# Side-chain substitutions in a minibinder against an archaeal DUF2383 domain-containing protein

This site posed a problem of mixed chemistry: a binder had to cover exposed phenylalanine and leucine side chains while accommodating the polar, acidic and basic groups around them. The target was an archaeal DUF2383 domain-containing protein, possibly a single domain of it, and the starting design was a helical minibinder of 63 residues.

Target sequence: MGDLREDVVNDRGAIKKLQLLFPGYHGYRVNEDLRDADIYLKSELYKKMLGIIETLKQAEQALTSNGIFKNLERIGAVRSKIQAVAGEIKHHEAGYSGISPPIRIGKEKISALYDLDMKIYEGIVNLDSNVKNFLNSCISGNLDFSLLSAIENNIGDLKALNDSRDRILYGGV

Starting binder: SREERRVRRQIRKFLRYVFPDDYDFYLELEAGQNLEILRKWYRELRRIYRRRRRRRRRRGGRR

Predicted starting complex, target first:
Amino acid sequence: MGDLREDVVNDRGAIKKLQLLFPGYHGYRVNEDLRDADIYLKSELYKKMLGIIETLKQAEQALTSNGIFKNLERIGAVRSKIQAVAGEIKHHEAGYSGISPPIRIGKEKISALYDLDMKIYEGIVNLDSNVKNFLNSCISGNLDFSLLSAIENNIGDLKALNDSRDRILYGGV
Amino acid sequence: SREERRVRRQIRKFLRYVFPDDYDFYLELEAGQNLEILRKWYRELRRIYRRRRRRRRRRGGRR
């Protein structure tokens, strides 16, 4: 369908990386539809987090198939926290769609928002990696429950990153 | 089988006590297991169940 071209992207770091990682995001940014781009990115981040929950369920299946019930309550709590943070990321209205008048938003705020979104993406990738490593430990029988602490820290970091969006948008203290 | 039904009934009792918030999820997993695996479930859940009951009795029975 139509030729989507990148006109001007004034943040060569986070924006470019997000566009490469999420091709549909590039299309919206080229057309400067900030609201649709924000909704699309957050939906993609949400989908990645739901995939992580499914990986944890596979770990629980592997553990119980071997009769191992240690830490399963803790894993369930982790799944619940991931679901909650994923919902917060998806429904955060202070994203790009809340940055309306050009006269109110400078390049520094726009750049900081893209940096934040990239940090959130990187946090999700780190969480996914730790959960996949945890699943592999469940399958191999070389159980490594220390990974749950890393996973819990990843979730806390993601929540803190997402909560900080309002500080960037509205100037802080 | 009769043994399988008895084992599943005991496992469900233990799951309600040990995993009340995820009971339905673990019921779904339990439904897909054969008797060999269910015996492992029974042994481990019974151990956890008895350990938690002993902790509760020690606290309630002391002083």

All structures and binding effects were model predictions, and experiments might show otherwise. Each variant carried one binder substitution and was compared with the reference, the best design up to that point.

## p.Tyr26Lys

Predicted binding was reduced by p.Tyr26Lys in helix 2. The tyrosine had hydrogen-bonded to target Glu60 and rested against target Thr64 and Leu72. The variant could not be placed reliably, but lysine probably lacked the ring's broad packing surface.

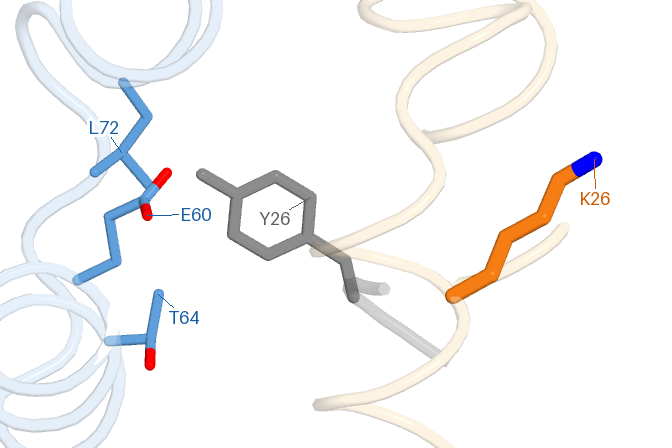
Binder p.Tyr26Lys overlaid on the reference pose, with the old side chain gray, the new one orange, and target Glu60, Thr64 and Leu72 blue. Only one of the repeated predictions is pictured each time, with dashes for its possible hydrogen bonds; the text goes by what most predictions agree on, which may be fewer bonds.

## p.Trp41Val

In helix 3, p.Trp41Val was computed to be unfavorable. Tryptophan had lain against target Thr64 and Phe69 and hydrogen-bonded to the Thr64 backbone. Valine's short side chain cannot donate that bond, which may explain why no dependable pose emerged.

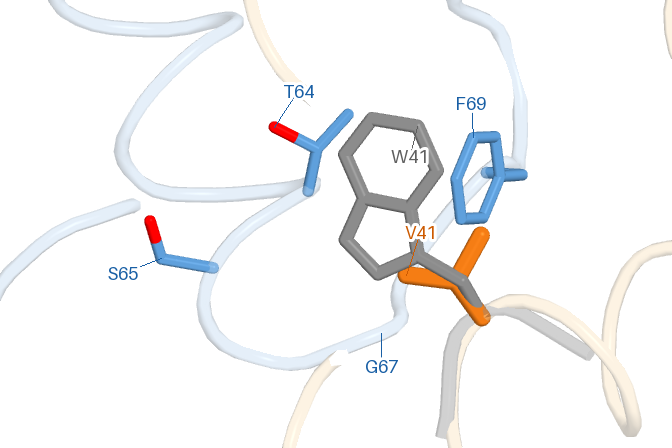
Binder p.Trp41Val on the reference pose, with target Thr64, Ser65, Gly67 and Phe69.

## p.Lys40Glu

With p.Lys40Glu in helix 3, the modelled interaction got weaker. Lysine had only grazed target Asn66 and Gly67, and the variant's placement was uncertain, so the contacts did not explain the cost of reversing the charge.

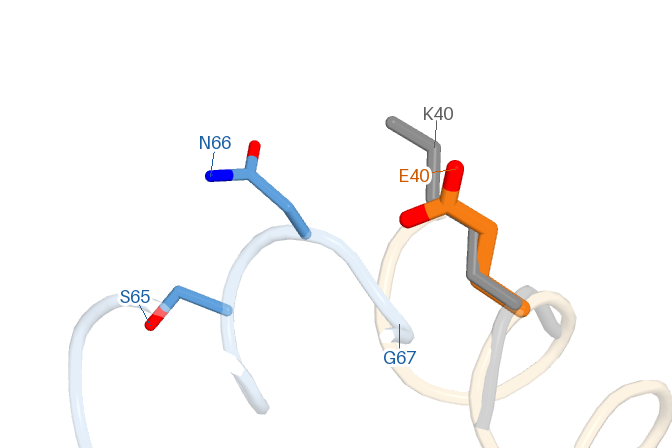
Binder p.Lys40Glu on the reference pose, with target Ser65, Asn66 and Gly67.

## p.Glu44Ser

The helix 3 substitution p.Glu44Ser was predicted to be tolerated, without clear gain. Serine kept glutamate's contact with target Phe69 and added a hydrogen bond to the backbone of target Gly67, perhaps merely replacing one to water. It was not carried forward.

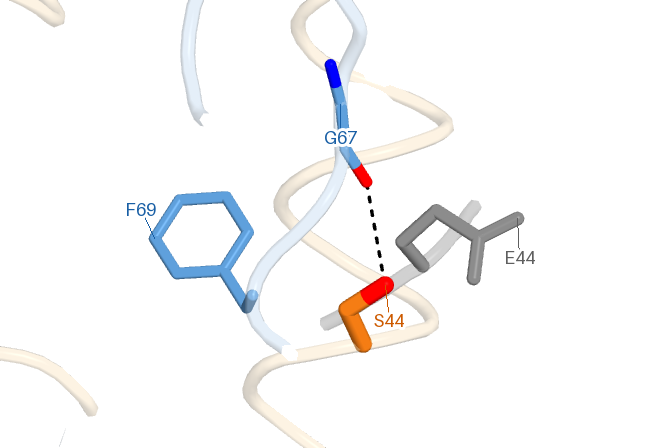
Binder p.Glu44Ser beside target Gly67 and Phe69.

## p.Phe25Val

Computed binding probably went down with p.Phe25Val in helix 2. The ring had leaned on target Lys57 and Glu60. Valine may have been too short to reach them, although its position remained unresolved.

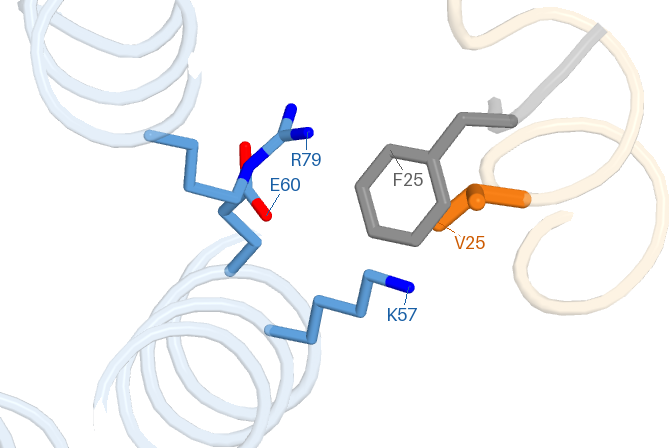
Binder p.Phe25Val with target Lys57, Glu60 and Arg79.

## p.Leu29Tyr

Also in helix 2, p.Leu29Tyr was predicted to be damaging. Leucine had fitted against target Gln61, whereas the variant had no trustworthy pose. The larger ring may have crowded the target helix.

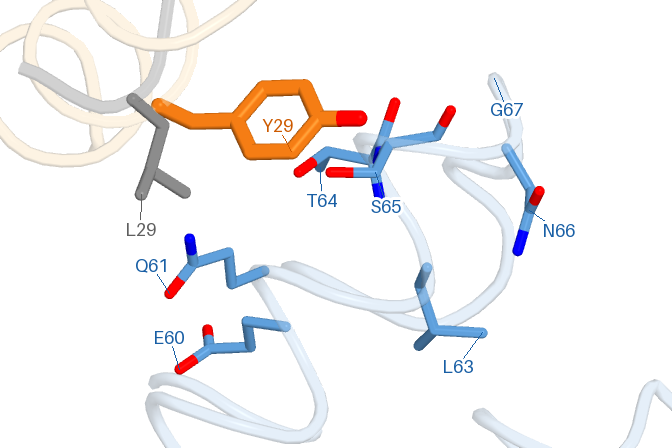
Binder p.Leu29Tyr on the reference pose, near target Glu60, Gln61 and Thr64.

## p.Leu15Val

Predicted binding was essentially unchanged by p.Leu15Val in helix 1. Leucine had made no persistent target contact, which may explain the tolerance, though the variant's placement was uncertain. The starting design remained the reference.

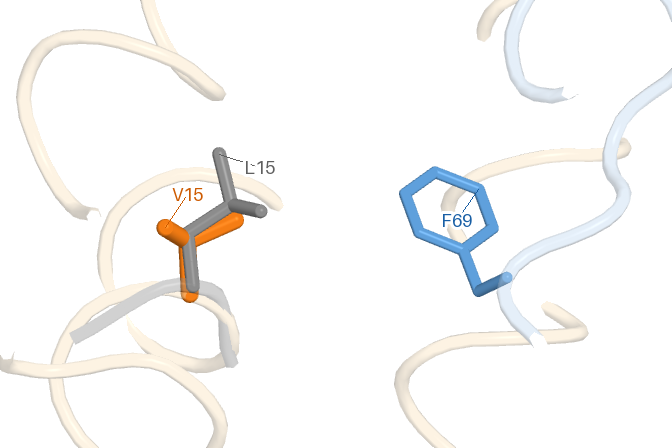
Binder p.Leu15Val on the reference pose, with target Phe69.

## p.Arg52Lys

With p.Arg52Lys in helix 3, predicted binding was greatly improved. Arginine had both pressed against target Glu73 and formed a salt bridge with it; lysine kept only the bridge. Its compact charged group may have fitted better, but the contacts did not explain so large a gain. This variant became the reference.

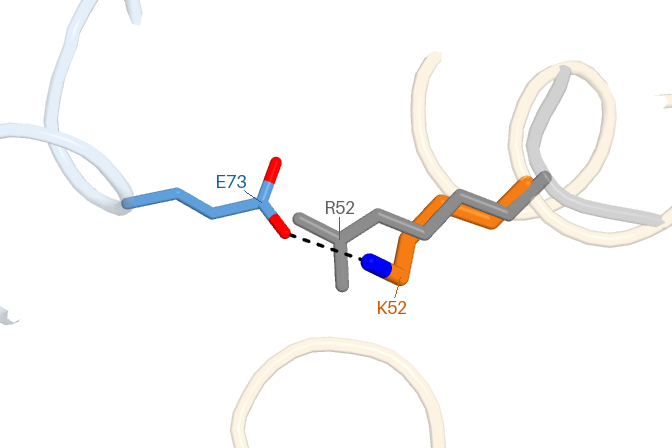
Binder p.Arg52Lys beside target Glu73, with the old binder overlaid on the new pose.

## p.Ile48Leu

The modelled interaction weakened with p.Ile48Leu in helix 3. Both isomers touched target Phe69, but the salt bridge from binder Lys52 to target Glu73 disappeared. Altered branching may have shifted the geometry one helical turn away.

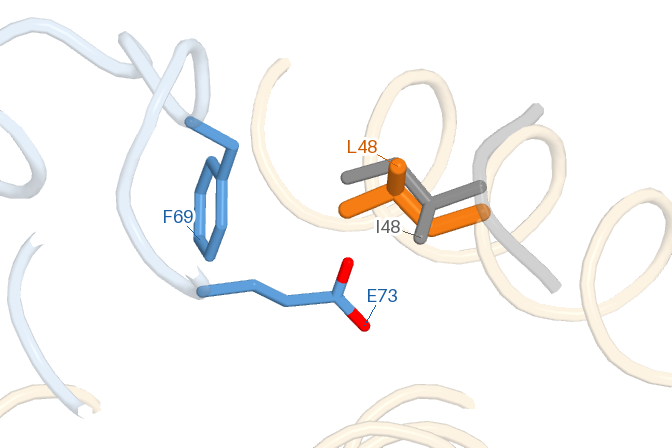
Binder p.Ile48Leu with target Phe69 and Glu73.

## p.Leu29Gly

Computed binding went down sharply with p.Leu29Gly. The side chain that had met target Gln61 was gone, and no reliable pose was found. Glycine's flexibility may also have loosened binder helix 2.

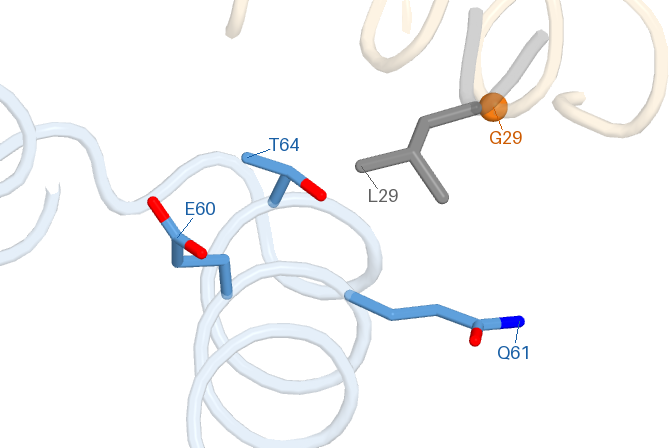
Binder p.Leu29Gly on the reference pose, with target Glu60, Gln61 and Thr64.

## p.Lys40Gln

The substitution p.Lys40Gln was computed to be highly unfavorable. In the reference, lysine lay against target Gly67; the variant's arrangement was uncertain. Together with the glutamate result, this suggested a preference for positive charge near the end of the target helix.

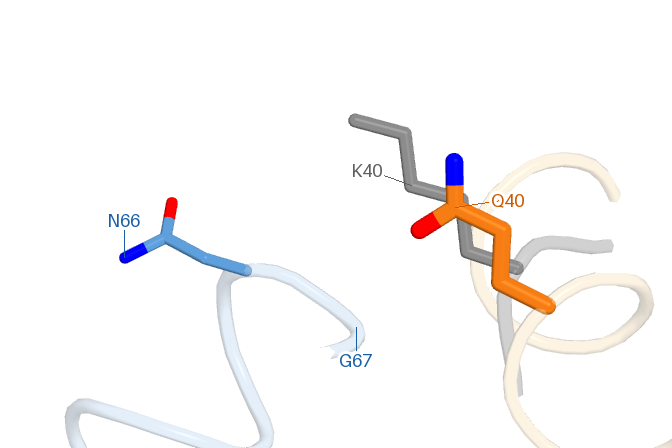
Binder p.Lys40Gln beside target Asn66 and Gly67.

## p.Phe25Lys

Predicted binding was greatly reduced by p.Phe25Lys. The ring that had covered target Lys57 and Glu60 was lost, and the binder could not be placed with confidence. Although lysine could in principle pair with that glutamate, its flexible chain may have been a poor replacement for a flat surface.

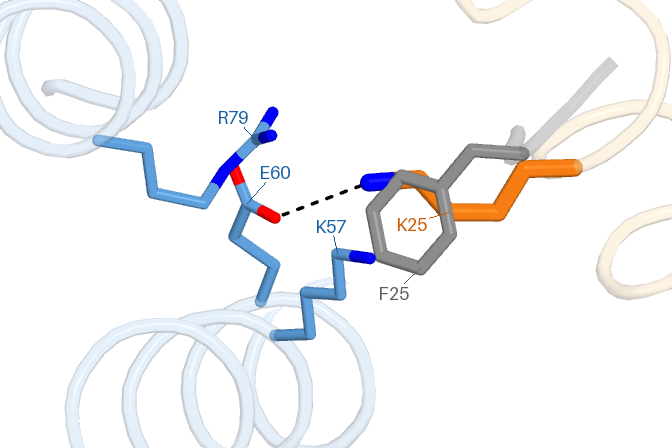
Binder p.Phe25Lys with target Lys57, Glu60 and Arg79.

## p.Leu29Tyr in the Lys52 background

Repeated in the binder carrying Lys52, p.Leu29Tyr made the modelled interaction much weaker. Leucine's contact with target Gln61 again gave way to an ill-defined pose, consistent with limited room for a ring.

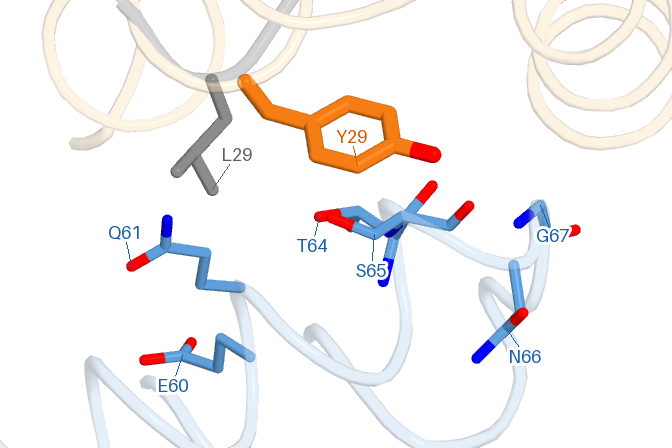
Binder p.Leu29Tyr on the reference pose, near target Glu60, Gln61, Thr64 and Ser65.

## p.Lys52His

The substitution p.Lys52His was predicted to be severely damaging. A hydrogen bond replaced the salt bridge to target Glu73, and binder Phe19 lost contact with target Phe69. Shorter and mostly neutral, histidine probably made a poorer partner for the carboxylate.

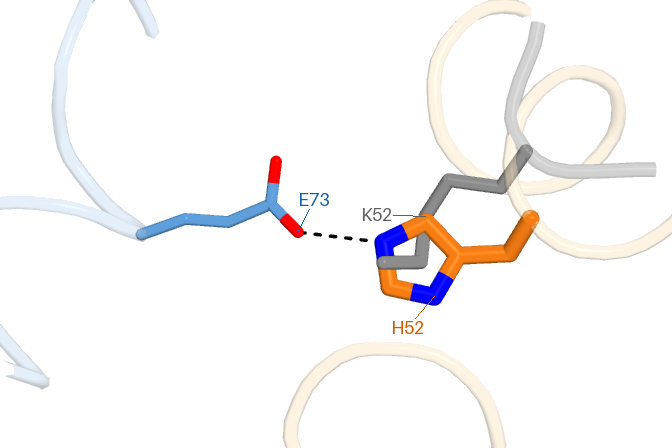
Binder p.Lys52His beside target Glu73.

## p.Leu29Met

With p.Leu29Met, computed binding fell steeply. No convincing pose showed methionine taking over leucine's contact with target Gln61. Since glycine and tyrosine had also fared poorly, leucine's size and branched shape appeared to matter beyond hydrophobicity alone.

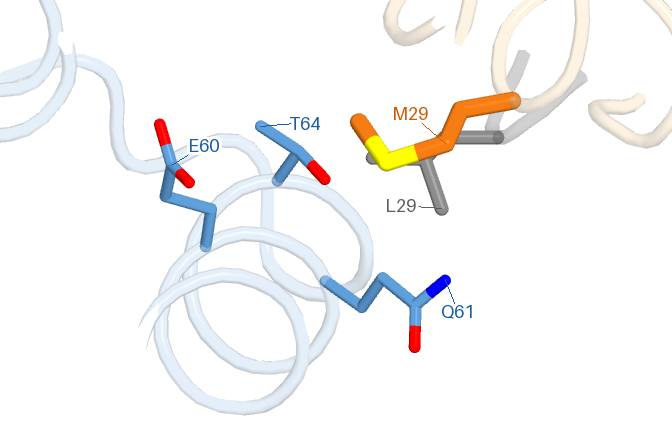
Binder p.Leu29Met with target Glu60, Gln61 and Thr64.

## p.Gln33Tyr

In the loop between helices 2 and 3, p.Gln33Tyr was computed to be strongly unfavorable. Glutamine had only brushed target Ser65, whereas tyrosine contacted target Thr64 and Phe69 and hydrogen-bonded to the former. Binder Ile37 and Lys40 newly reached target Phe69, and binder Trp41 reached target Leu72.

However, binder Phe19 parted from target Phe69, binder Tyr26 left target Thr64, and binder Trp41 lost its hydrogen bond to that threonine's backbone. The displaced interactions were apparently worth more than the new ones.

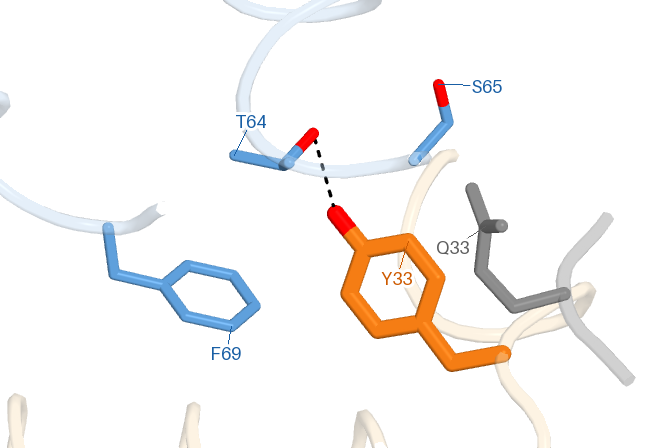
Binder p.Gln33Tyr with target Thr64, Ser65 and Phe69.

## p.Phe25Arg

The modelled interaction got stronger with p.Phe25Arg. Arginine kept the packing against target Lys57 and formed a salt bridge with target Glu60, despite the nearby positive charges of target Lys57 and Arg79. Binder Ile37 gained contact with target Asn66, while binder Tyr26 lost its hydrogen bond to target Glu60.

Given the lysine result, charge alone was an unlikely explanation. Arginine's long chain and flat guanidinium group may have combined ring-like packing with the reach needed for ion pairing. This variant became the reference.

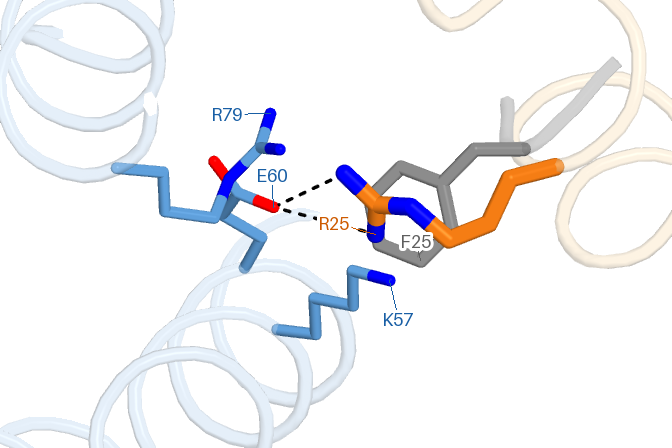
Binder p.Phe25Arg with target Lys57, Glu60 and Arg79.

## p.Phe19Tyr

Predicted binding was reduced by p.Phe19Tyr, in the loop after helix 1. Phenylalanine had nestled against target Phe69, Leu72 and Glu73; tyrosine retained only Glu73. Binder Arg25 moved clear of the charge on target Lys57, hydrogen-bonded to its backbone and touched target Arg79, while binder Tyr26 bonded to the backbone of target Leu72. Binder Ile37 and Lys40 lost target Asn66 and Gly67, respectively. The added hydroxyl probably suited the hydrophobic patch poorly and shifted the interface.

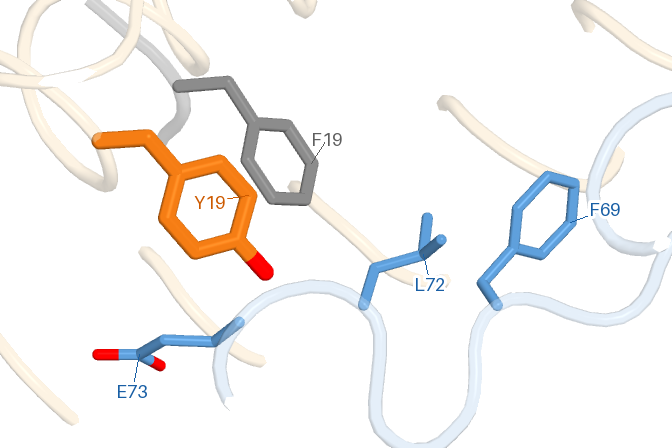
Binder p.Phe19Tyr with target Phe69, Leu72 and Glu73.

## The design carrying p.Phe25Arg and p.Arg52Lys

The best design overall retained only p.Arg52Lys and p.Phe25Arg. Its predicted binding was greatly improved over the start, and its interface was modelled with confidence.

Final binder: SREERRVRRQIRKFLRYVFPDDYDRYLELEAGQNLEILRKWYRELRRIYRRKRRRRRRRGGRR

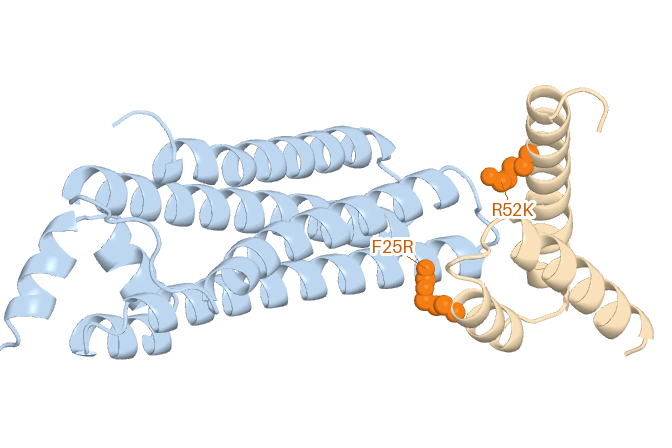
The final complex, with the target pale blue, the binder pale orange, and the substituted side chains Arg25 and Lys52 as orange spheres.

The predictions favored a hydrophobic center with precisely shaped charges around it. Binder Phe19, Tyr26 and Trp41 supplied aromatic surface over target Thr64, Phe69 and Leu72, with the tryptophan also bonding to the backbone. Among the binder residues tried, leucine was preferred at 29, isoleucine at 48 and lysine at 40. Target Glu60 was best served by arginine at binder position 25, and target Glu73 by lysine at 52, so the two bases were not interchangeable. Salt bridges from binder Asp22 to target Arg79 and from binder Arg51 to target Glu73 were also present, though neither binder position was varied.

Binder positions 15 and 44 tolerated the smaller residues tested. Elsewhere, the predictions argued against removing the central aromatics, adding a hydroxyl at 19, reshaping Leu29, giving up the positive charge at 40 or 52, or introducing a bulky ring at 33 that gained contacts at the expense of established ones.